# Designing a minibinder against a RelE toxin

How do you grip a surface that offers only modest hydrophobic patches, scattered among charged side chains? That is the problem at this site on the addiction module toxin RelE from Candidatus Kaiserbacteria. An alanine-rich helix carries an arginine and aspartates, while a neighboring loop presents more aspartates, a leucine and backbone groups available for hydrogen bonding.

The target sequence: MEHKRFRIRFLEPAEKYLKSLSNAEQARVDADTNAMRNGDDSLVNTKRLKGPIHELIVGNHRITYFTLDTTIYFVRSFRKKSAKTPRNEIEYAEQVYKTLRQ

The starting binder, 85 residues long: MEEELTEEFWEKFKSQHSHLFSGLSEEEKEALKRYGAKDYRRFLERKEFLLSRGVDPEDAENYINEDIKFIAKKFLAKWRAEQAQ

The two are predicted to dock like this:
């Protein structure tokens, strides 16, 4: 049985935000990113935002991400304030994606 | 034995999430039960991971139940779309 594996990278904005969370919330995020690392996202709450840009949803927190080759890049994190992801968060992740893609 | 645990999990899940089942047809309930049975062990593993990190047992249970509600809703939406074809 093939099991796709991914490298996980947290860019500084996402890492800083996540380290500020409670132990319980960090554990929730770790459970999800471990599953994603192993290509097993059936129980992980994610949403496609635009093109290659997705978000991971953990409680009231959102972490934008995209995948290049076999690396998942978690770009930036924010607290949910409305039903829609702010446009600036999507645009920021798109800029990072275009920069790393070259 | 895994089948017995799955049945026990399902009965507990139904009692804890009765509102999730409100308005569902018998076919929808059965589809959701089969989905939950497929992922039963993964739900237990996630709960055990949270406990191992020091998360309070009641909080770990609530977090897992939140995840189940979201995933169940996504599954039902997909299942309904497939039935309409």
């Amino acid at each position: 049985m093939e099991h796709k594996r991914f490298r996980i990278r947290f860019l500084e904005p996402a890492e800083k935000y996540l380290k500020s969370l409670s132990n319980a919330e960090q554990a929730r995020v770790d459970a999800d990113t471990n599953a994603m690392r192993n290509g097993d996202d059936s129980l992980v709450n994610t949403k496609r935002l635009k093109g290659p840009i997705h978000e991971l949803i953990v409680g009231n927190h959102r972490i934008t991400y995209f995948t290049l080759d076999t690396t998942i890049y978690f770009v930036r994190s924010f607290r949910k304030k409305s039903a829609k992801t702010p446009r600036n968060e999507i645009e920021y992740a798109e800029q990072v994606y275009k920069t790393l893609r070259q | 034995m895994e089948e017995e645990l799955t049945e026990e999990f399902w009965e507990k899940f139904k009692s804890q999430h009765s509102h999730l089942f409100s308005g569902l047809s018998e076919e929808e309930k059965e589809a959701l039960k089969r989905y939950g049975a497929k992922d039963y062990r993964r739900f237990l593993e996630r709960k055990e991971f949270l406990l191992s990190r020091g998360v309070d047992p009641e909080d770990a249970e609530n977090y897992i139940n939140e995840d189940i509600k979201f995933i169940a809703k996504k599954f039902l939406a997909k299942w309904r779309a497939e039935q309409a074809q």

The binder meets the site mainly through helices 3 and 4. Each variant is built on and compared with the best design so far, which we call the template. All structures here, and all judgments of whether binding rises, falls or holds, are computed rather than measured.

## R42K and K74R

Should the R42K, K74R variant be considered a downgrade from the starting design? No, it is a predicted upgrade, and it becomes the template.

On binder helix 3, Lys42 keeps the arginine's salt bridge to target Asp40, hydrogen bond to Ser42 and packing on Leu43. On helix 4, Lys74 hydrogen bonds to the backbone of target Thr46, whereas Arg74 engages that of Ser42 and Val44. Arginine's branched tip may suit this run of backbone, but we cannot separate the edits' contributions.

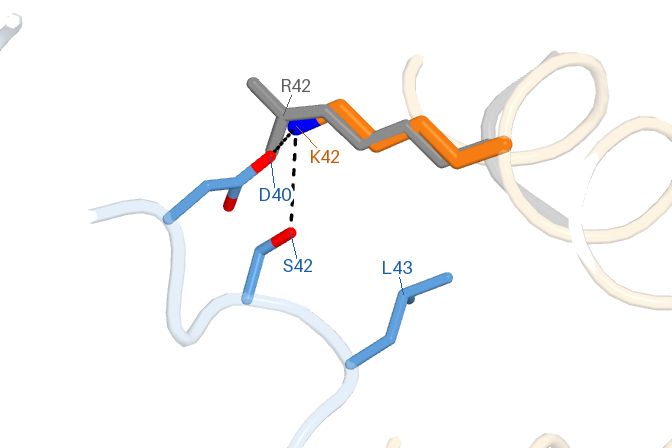
R42K beside target Asp40, Ser42 and Leu43, with the old side chain gray, the new one orange and the target's residues blue. Throughout, dashed lines are the polar contacts of just the one model drawn; some don't hold up in repeat predictions, and the text doesn't count them.

## D67Q

Would swapping the template for the D67Q variant improve our hit? Yes, an improvement is predicted, and the edit is carried forward.

Asp67, on binder helix 4, forms a salt bridge with target Arg28; Gln67 only grazes target Asp32 and the nearby loop. Binder Glu66 loses its bridge to Arg28 too. However, binder Tyr63 gains a hydrogen bond to target Asp32, and binder Arg46 gains one to the backbone of target Leu43. Removing a negative charge near Asp32 may help these neighbors settle.

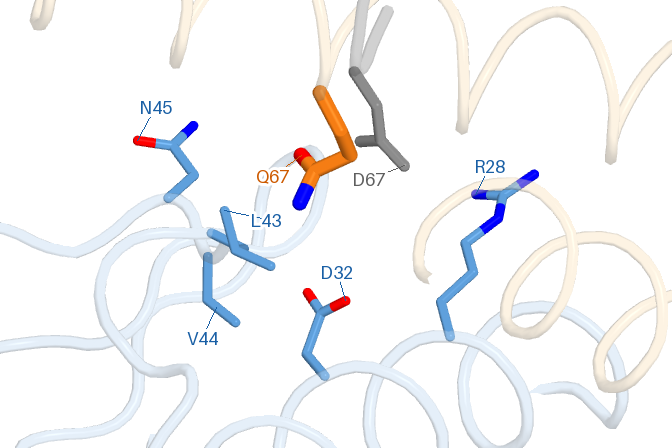
D67Q with target Arg28, Asp32 and Leu43 through Asn45.

## K42P, R46M and F49Y

Do K42P, R46M and F49Y strengthen the binder's hold? No, predicted binding gets far weaker.

All three sit on binder helix 3. Pro42 loses the salt bridge to target Asp40 and may distort the helix. Met46 rests on target Ala31, giving up arginine's bonds to Asp32 and the Leu43 backbone. Tyr49 covers target Asp30 and Ala31 as phenylalanine does. The lost positive charges are plausible culprits, though neither is isolated.

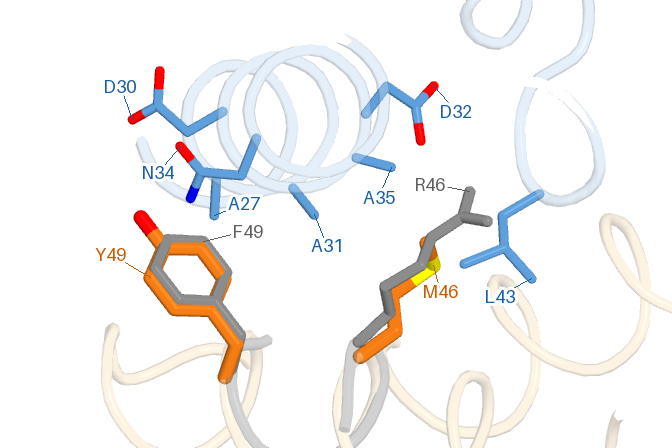
R46M and F49Y near target Asp30, Ala31, Asp32 and Leu43.

## R53Y and I71Y

Is the R53Y, I71Y variant a step down from the template? Yes, it is a predicted downgrade.

Binder Arg53, on helix 3, makes a backbone hydrogen bond with target Asn23, lies against Ala27 and pairs with Asp30. Tyr53 keeps Ala27, loses Asn23 and hydrogen bonds to Asp30 instead. On helix 4, Tyr71 meets target Leu43 just as isoleucine does, so its bulk brings no new partner. Either edit could be responsible.

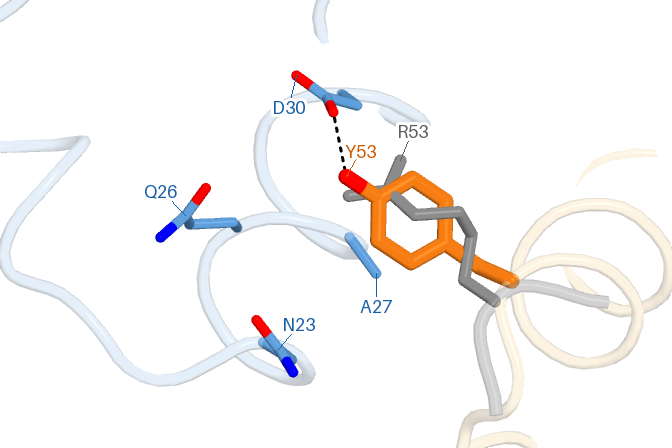
R53Y with target Asn23, Gln26, Ala27 and Asp30.

## Q67K

Would the Q67K variant serve us better than the template? No, it is a large predicted setback.

Binder Gln67 sits lightly against target Asp32 and the loop. With lysine, the complex has no reliable modelled arrangement, so we cannot read new contacts. A positive charge may be unwelcome near target Arg28 and binder Arg46. Given the aspartate result, this spot seems to prefer a neutral side chain.

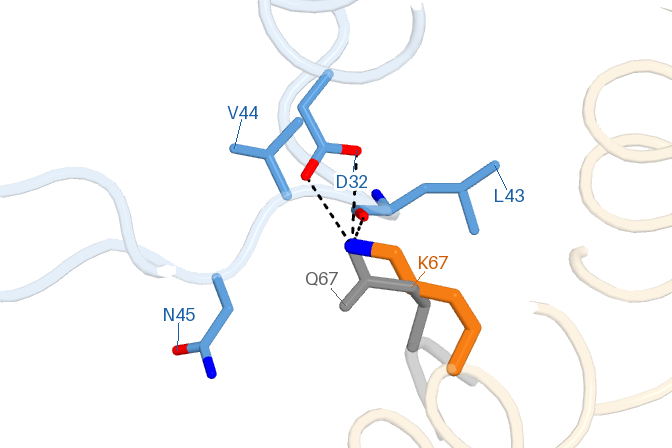
Q67K beside target Asp32, Leu43, Val44 and Asn45.

## R53N

Does R53N tighten the binder's grip? No, binding is expected to be much weaker.

Binder Asn53 only brushes target Ala27, losing arginine's links to Asn23 and Asp30, and binder Val55 leaves target Ala24. Those losses need not be the cause: asparagine is also a poor helix former and might unsettle this end of helix 3.

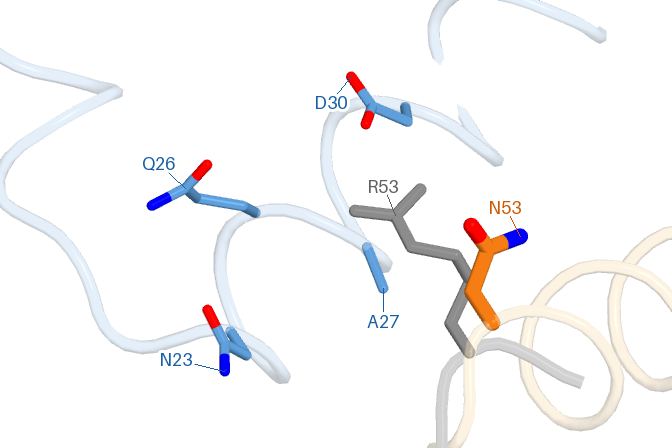
R53N with target Asn23, Ala27 and Asp30.

## E2S, D39N and F70V

Should we count the E2S, D39N, F70V variant as a downgrade? No, the prediction is an upgrade, and all three edits enter the template.

Binder position 2 has no lasting target contact either way. Asn39, on helix 3, still rests on target Leu43, and Val70, on helix 4, still meets target Asn45. Binder Arg46, Tyr63 and Ile71 gain packing on target Ala31, Val58 and Val44, respectively. Less negative charge near the acidic loop, or less bulk at 70, may allow a closer fit.

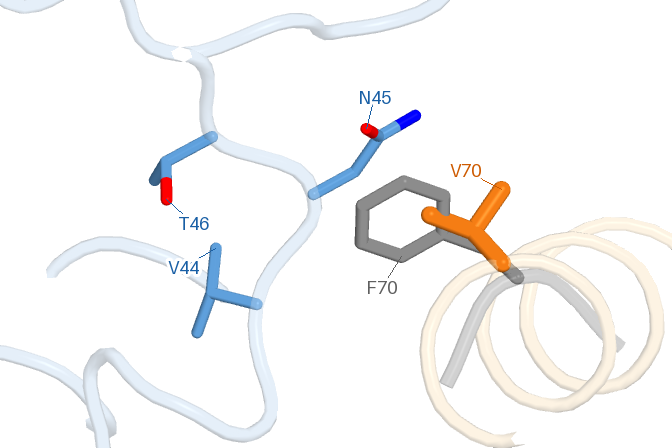
F70V beside target Val44, Asn45 and Thr46.

## I71V

Would switching to the I71V variant improve our hit? No, it is predicted to be a lateral change, so the template stays.

Binder Ile71 lies against target Leu43 and Val44. Valine, one carbon smaller, keeps only Leu43. A compact, branched hydrophobic side chain appears sufficient here, even without reaching Val44.

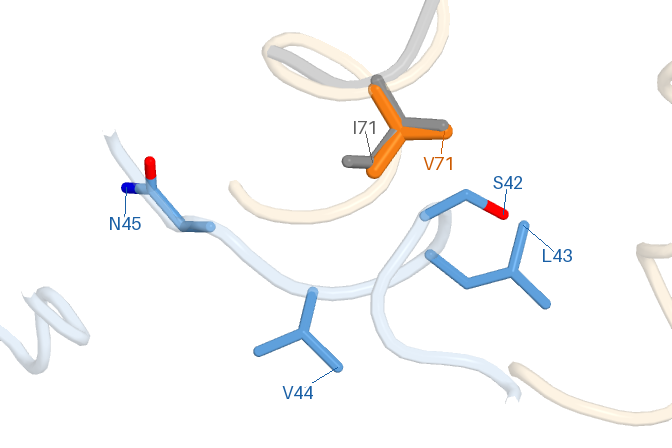
I71V with target Ser42 through Asn45.

## F43L and I71F

Do F43L and I71F strengthen the hold on the target? No, modelled binding weakens sharply.

On binder helix 3, leucine at 43 touches target Leu43 as the phenylalanine does. Binder Phe71 also keeps that partner but loses Val44. The binder gains contacts along the target loop while shedding packing on Ala31 and Asp32. Moving the ring between positions may tilt the binder, though either edit could dominate.

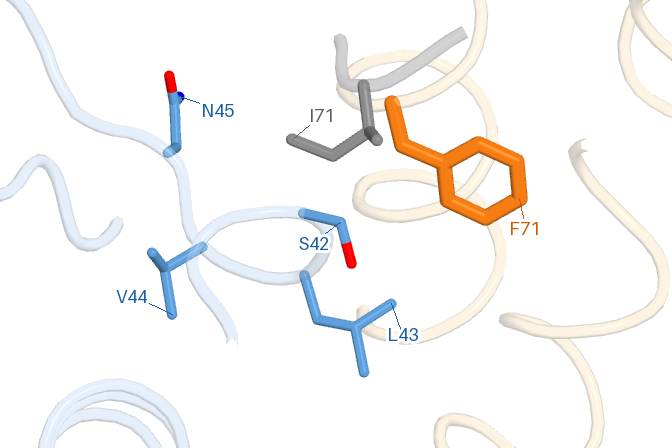
I71F with target Ser42, Leu43, Val44 and Asn45.

## V55F

Is the V55F variant a downgrade from the template? Yes, it is predicted to bind less well.

Val55, in the binder loop between helices 3 and 4, touches target Ala24. Phenylalanine spreads onto Ala27 and Arg28 as well, but binder Leu50, Arg53 and Tyr63 lose packing on target Arg28, Ala27 and Val58, respectively. The ring seems to crowd out its neighbors.

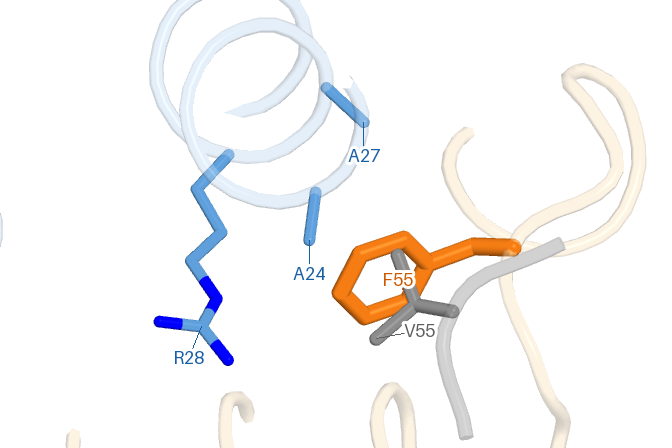
V55F against target Ala24, Ala27 and Arg28.

## F43W and R74M

Would trading the template for the F43W, R74M variant help? No, the predicted setback is large.

Binder Trp43 finds only the partner phenylalanine has, target Leu43. Binder Met74 merely skims target Thr46, and its side chain cannot donate the hydrogen bonds that arginine makes to the Val44 and Thr46 backbone. That loss is a reasonable suspect, but tryptophan's size may also matter.

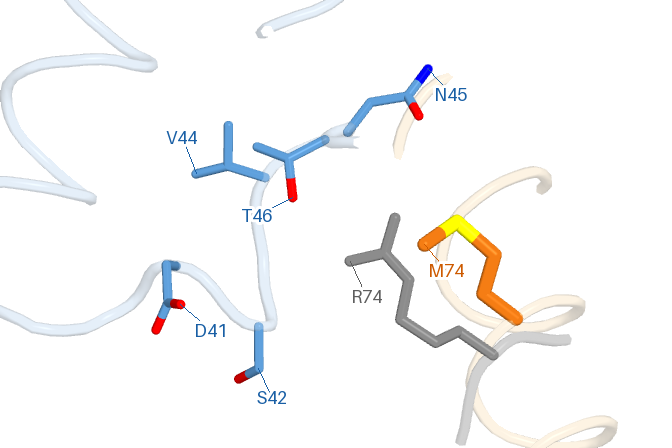
R74M beside target Ser42, Val44 and Thr46.

## R46E

Does R46E make the binder hold on more firmly? No, predicted binding drops steeply.

Binder Arg46 lies on target Ala31 and hydrogen bonds to the Leu43 backbone. With glutamate, no trustworthy bound structure emerges. The edit removes a hydrogen bond donor and puts negative charge near target Asp32, both likely to be costly.

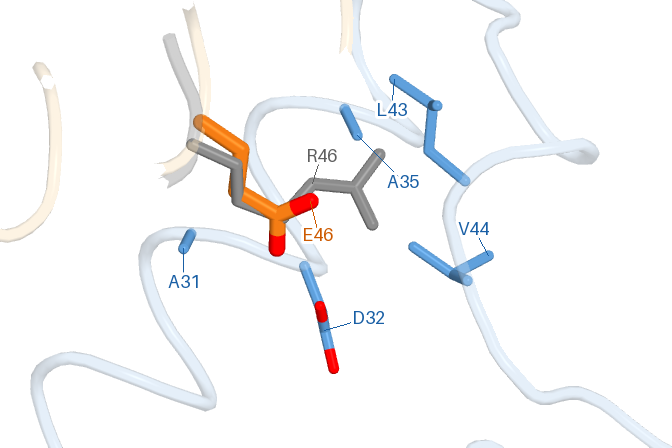
R46E with target Ala31, Asp32 and Leu43.

## K42Y, F43M and R46N

Should the K42Y, F43M, R46N variant be seen as a downgrade? Yes, a severe one in the prediction.

In the template, these helix 3 residues all engage target Leu43, and Lys42 also pairs with target Asp40. The variant's placement is too uncertain to assign contacts. Stripping positive charge from a face that meets aspartates may explain this, though the edits cannot be judged individually.

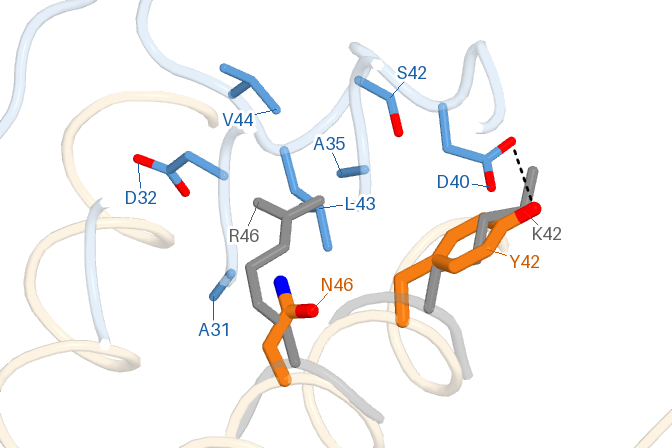
K42Y and R46N near target Asp32, Asp40 and Leu43.

## A37G

Would adopting the A37G variant improve our hit? Yes, it is a predicted improvement and becomes the template.

Neither alanine nor glycine at this helix 3 position keeps in touch with the target. Elsewhere, binder Arg46 loses its packing on target Ala31, and binder Gln67 loses a hydrogen bond to target Asp32. The contacts do not explain the gain.

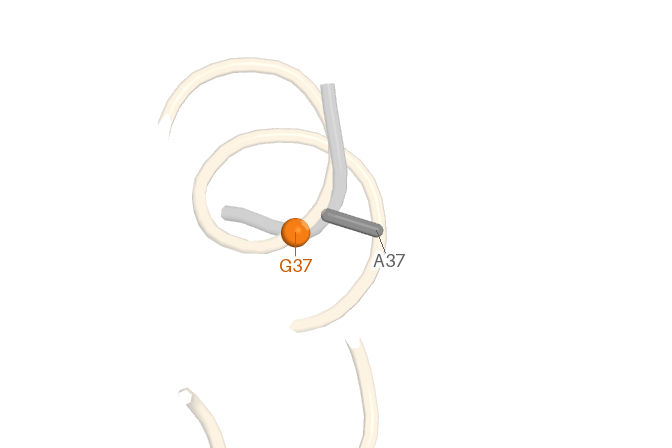
A37G, with no target residue close enough to be drawn.

## N39L

Does N39L strengthen the binder's grip? No, computed binding is far weaker.

Leucine at binder position 39 rests on target Leu43, just as asparagine does, so the contacts offer no explanation. Both aspartate and asparagine have served here, hinting that a small polar side chain suits this spot.

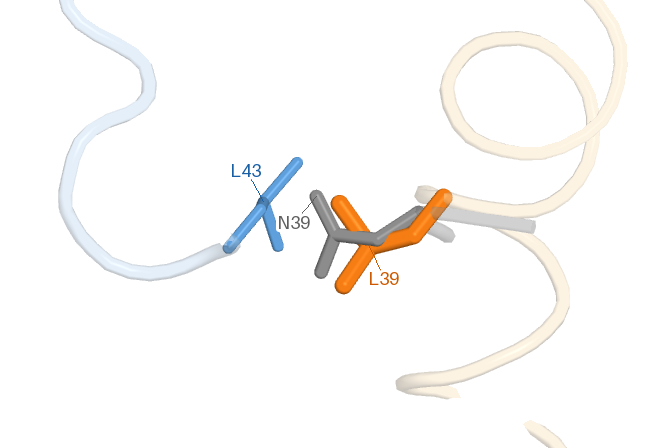
N39L next to target Leu43.

## I71P

Does the I71P variant rank as a downgrade? Yes, a large predicted downgrade.

Binder Pro71 retains isoleucine's packing on target Leu43 and Val44, and binder Tyr35 even gains contact with Leu43. The trouble probably lies within the binder: proline lacks the backbone NH that helix 4 needs for regular hydrogen bonding.

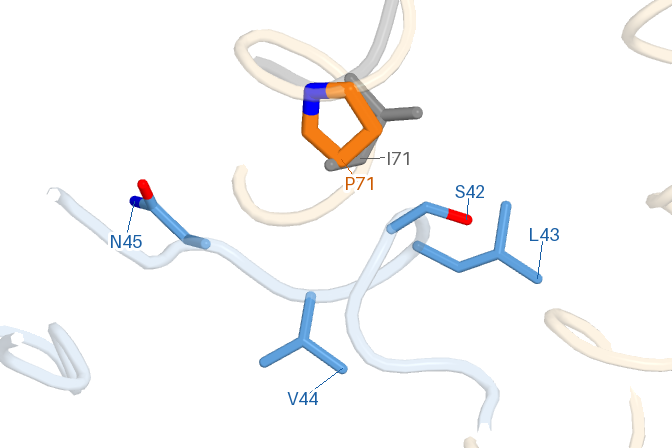
I71P beside target Leu43 and Val44.

## Y35F, V55M and I71H

Would replacing the template with the Y35F, V55M, I71H variant be an improvement? No, a major setback is expected.

In the template, Tyr35 on helix 3 grazes target Ser42 and Leu43, Val55 meets target Ala24, and Ile71 covers target Leu43 and Val44. The variant cannot be placed with confidence. A longer side chain at 55 or a polar ring at 71 may fit poorly, and losing the hydroxyl at 35 could also contribute.

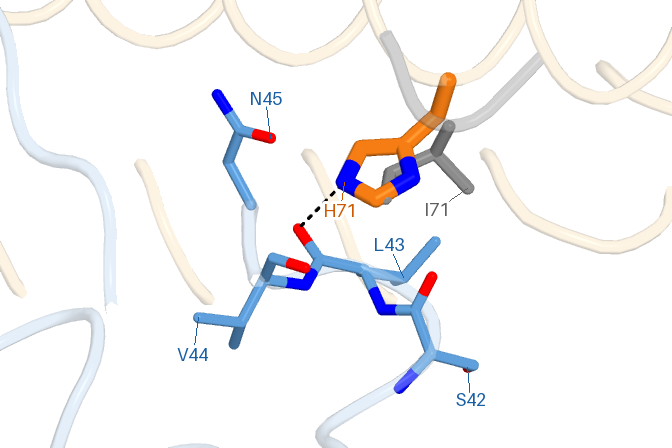
I71H with target Ser42 through Asn45.

## Y63F

Does Y63F strengthen the hold on RelE? No, predicted binding becomes much weaker.

Binder Tyr63, on helix 4, lies against target Arg28 and Asp32 and hydrogen bonds to Asp32. Phe63 keeps Arg28 but leaves Asp32 and touches Ala24 instead. Only the hydroxyl is removed, which suggests that its hydrogen bond anchors the ring.

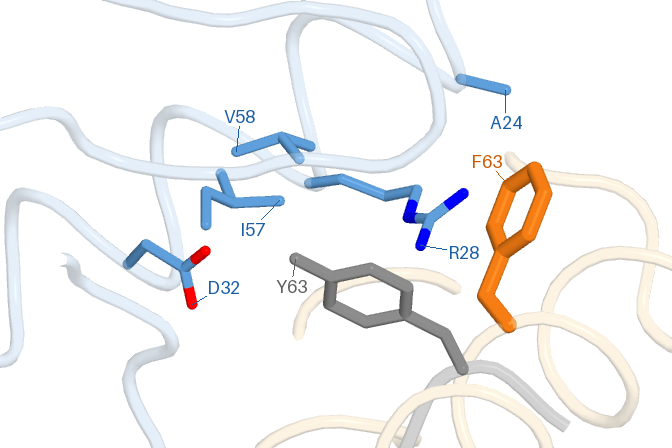
Y63F among target Ala24, Arg28, Asp32 and Val58.

## R53S

Should the R53S variant be considered a downgrade? No, it is predicted to be essentially a lateral move, and the template stays.

Binder Ser53 hardly reaches target Ala27 and gives up the links to Asn23 and Asp30, while binder Phe49 gains packing on target Asn34. Arginine's salt bridge therefore looks dispensable here. Asparagine loses the same contacts on an earlier template and fares far worse, a difference the contacts do not clearly explain.

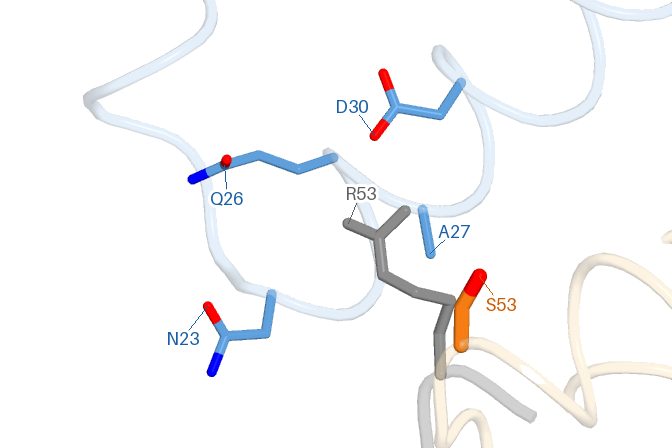
R53S with target Asn23, Gln26, Ala27 and Asp30.

## The resulting design

The best design carries E2S, A37G, D39N, R42K, D67Q, F70V and K74R. It is predicted to bind far better than the starting design, with a confidently modelled interface.

Its sequence: MSEELTEEFWEKFKSQHSHLFSGLSEEEKEALKRYGGKNYRKFLERKEFLLSRGVDPEDAENYINEQIKVIAKRFLAKWRAEQAQ

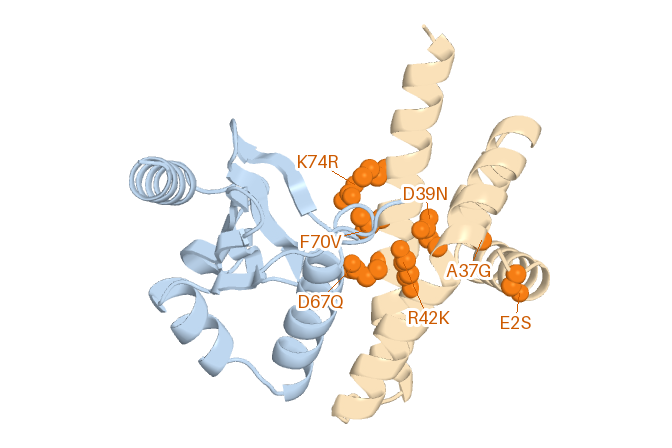
The whole final complex, with the target pale blue, the binder pale orange and side chains that differ from the start shown as orange spheres.

## What this target wants

Along the target loop, the predictions favor positive side chains that donate hydrogen bonds. Binder Lys42 pairs with target Asp40, Arg46 links target Asp32 to the Leu43 backbone, and Arg74 engages the backbone of target Ser42, Val44 and Thr46. Target Leu43 is cradled by binder Phe43, a small polar residue at 39 and isoleucine or valine at 71, with binder Val70 alongside on target Asn45.

Against the target helix, the predictions favor hydrophobic cover from binder Phe49 and Leu50, a compact Val55, and Tyr63 with its hydroxyl directed at target Asp32. Neutral glutamine does best of those tried at 67. Position 53 accepts arginine or serine, while asparagine fares badly. Glycine at 37 helps for reasons that remain unclear.

The predictions argue against negative charge at 46, either charge at 67, leucine at 39, a large ring at 55 and proline in the contact helices. Every variant with a ring at 71 or a replacement for Phe43 also loses ground, though always alongside other edits.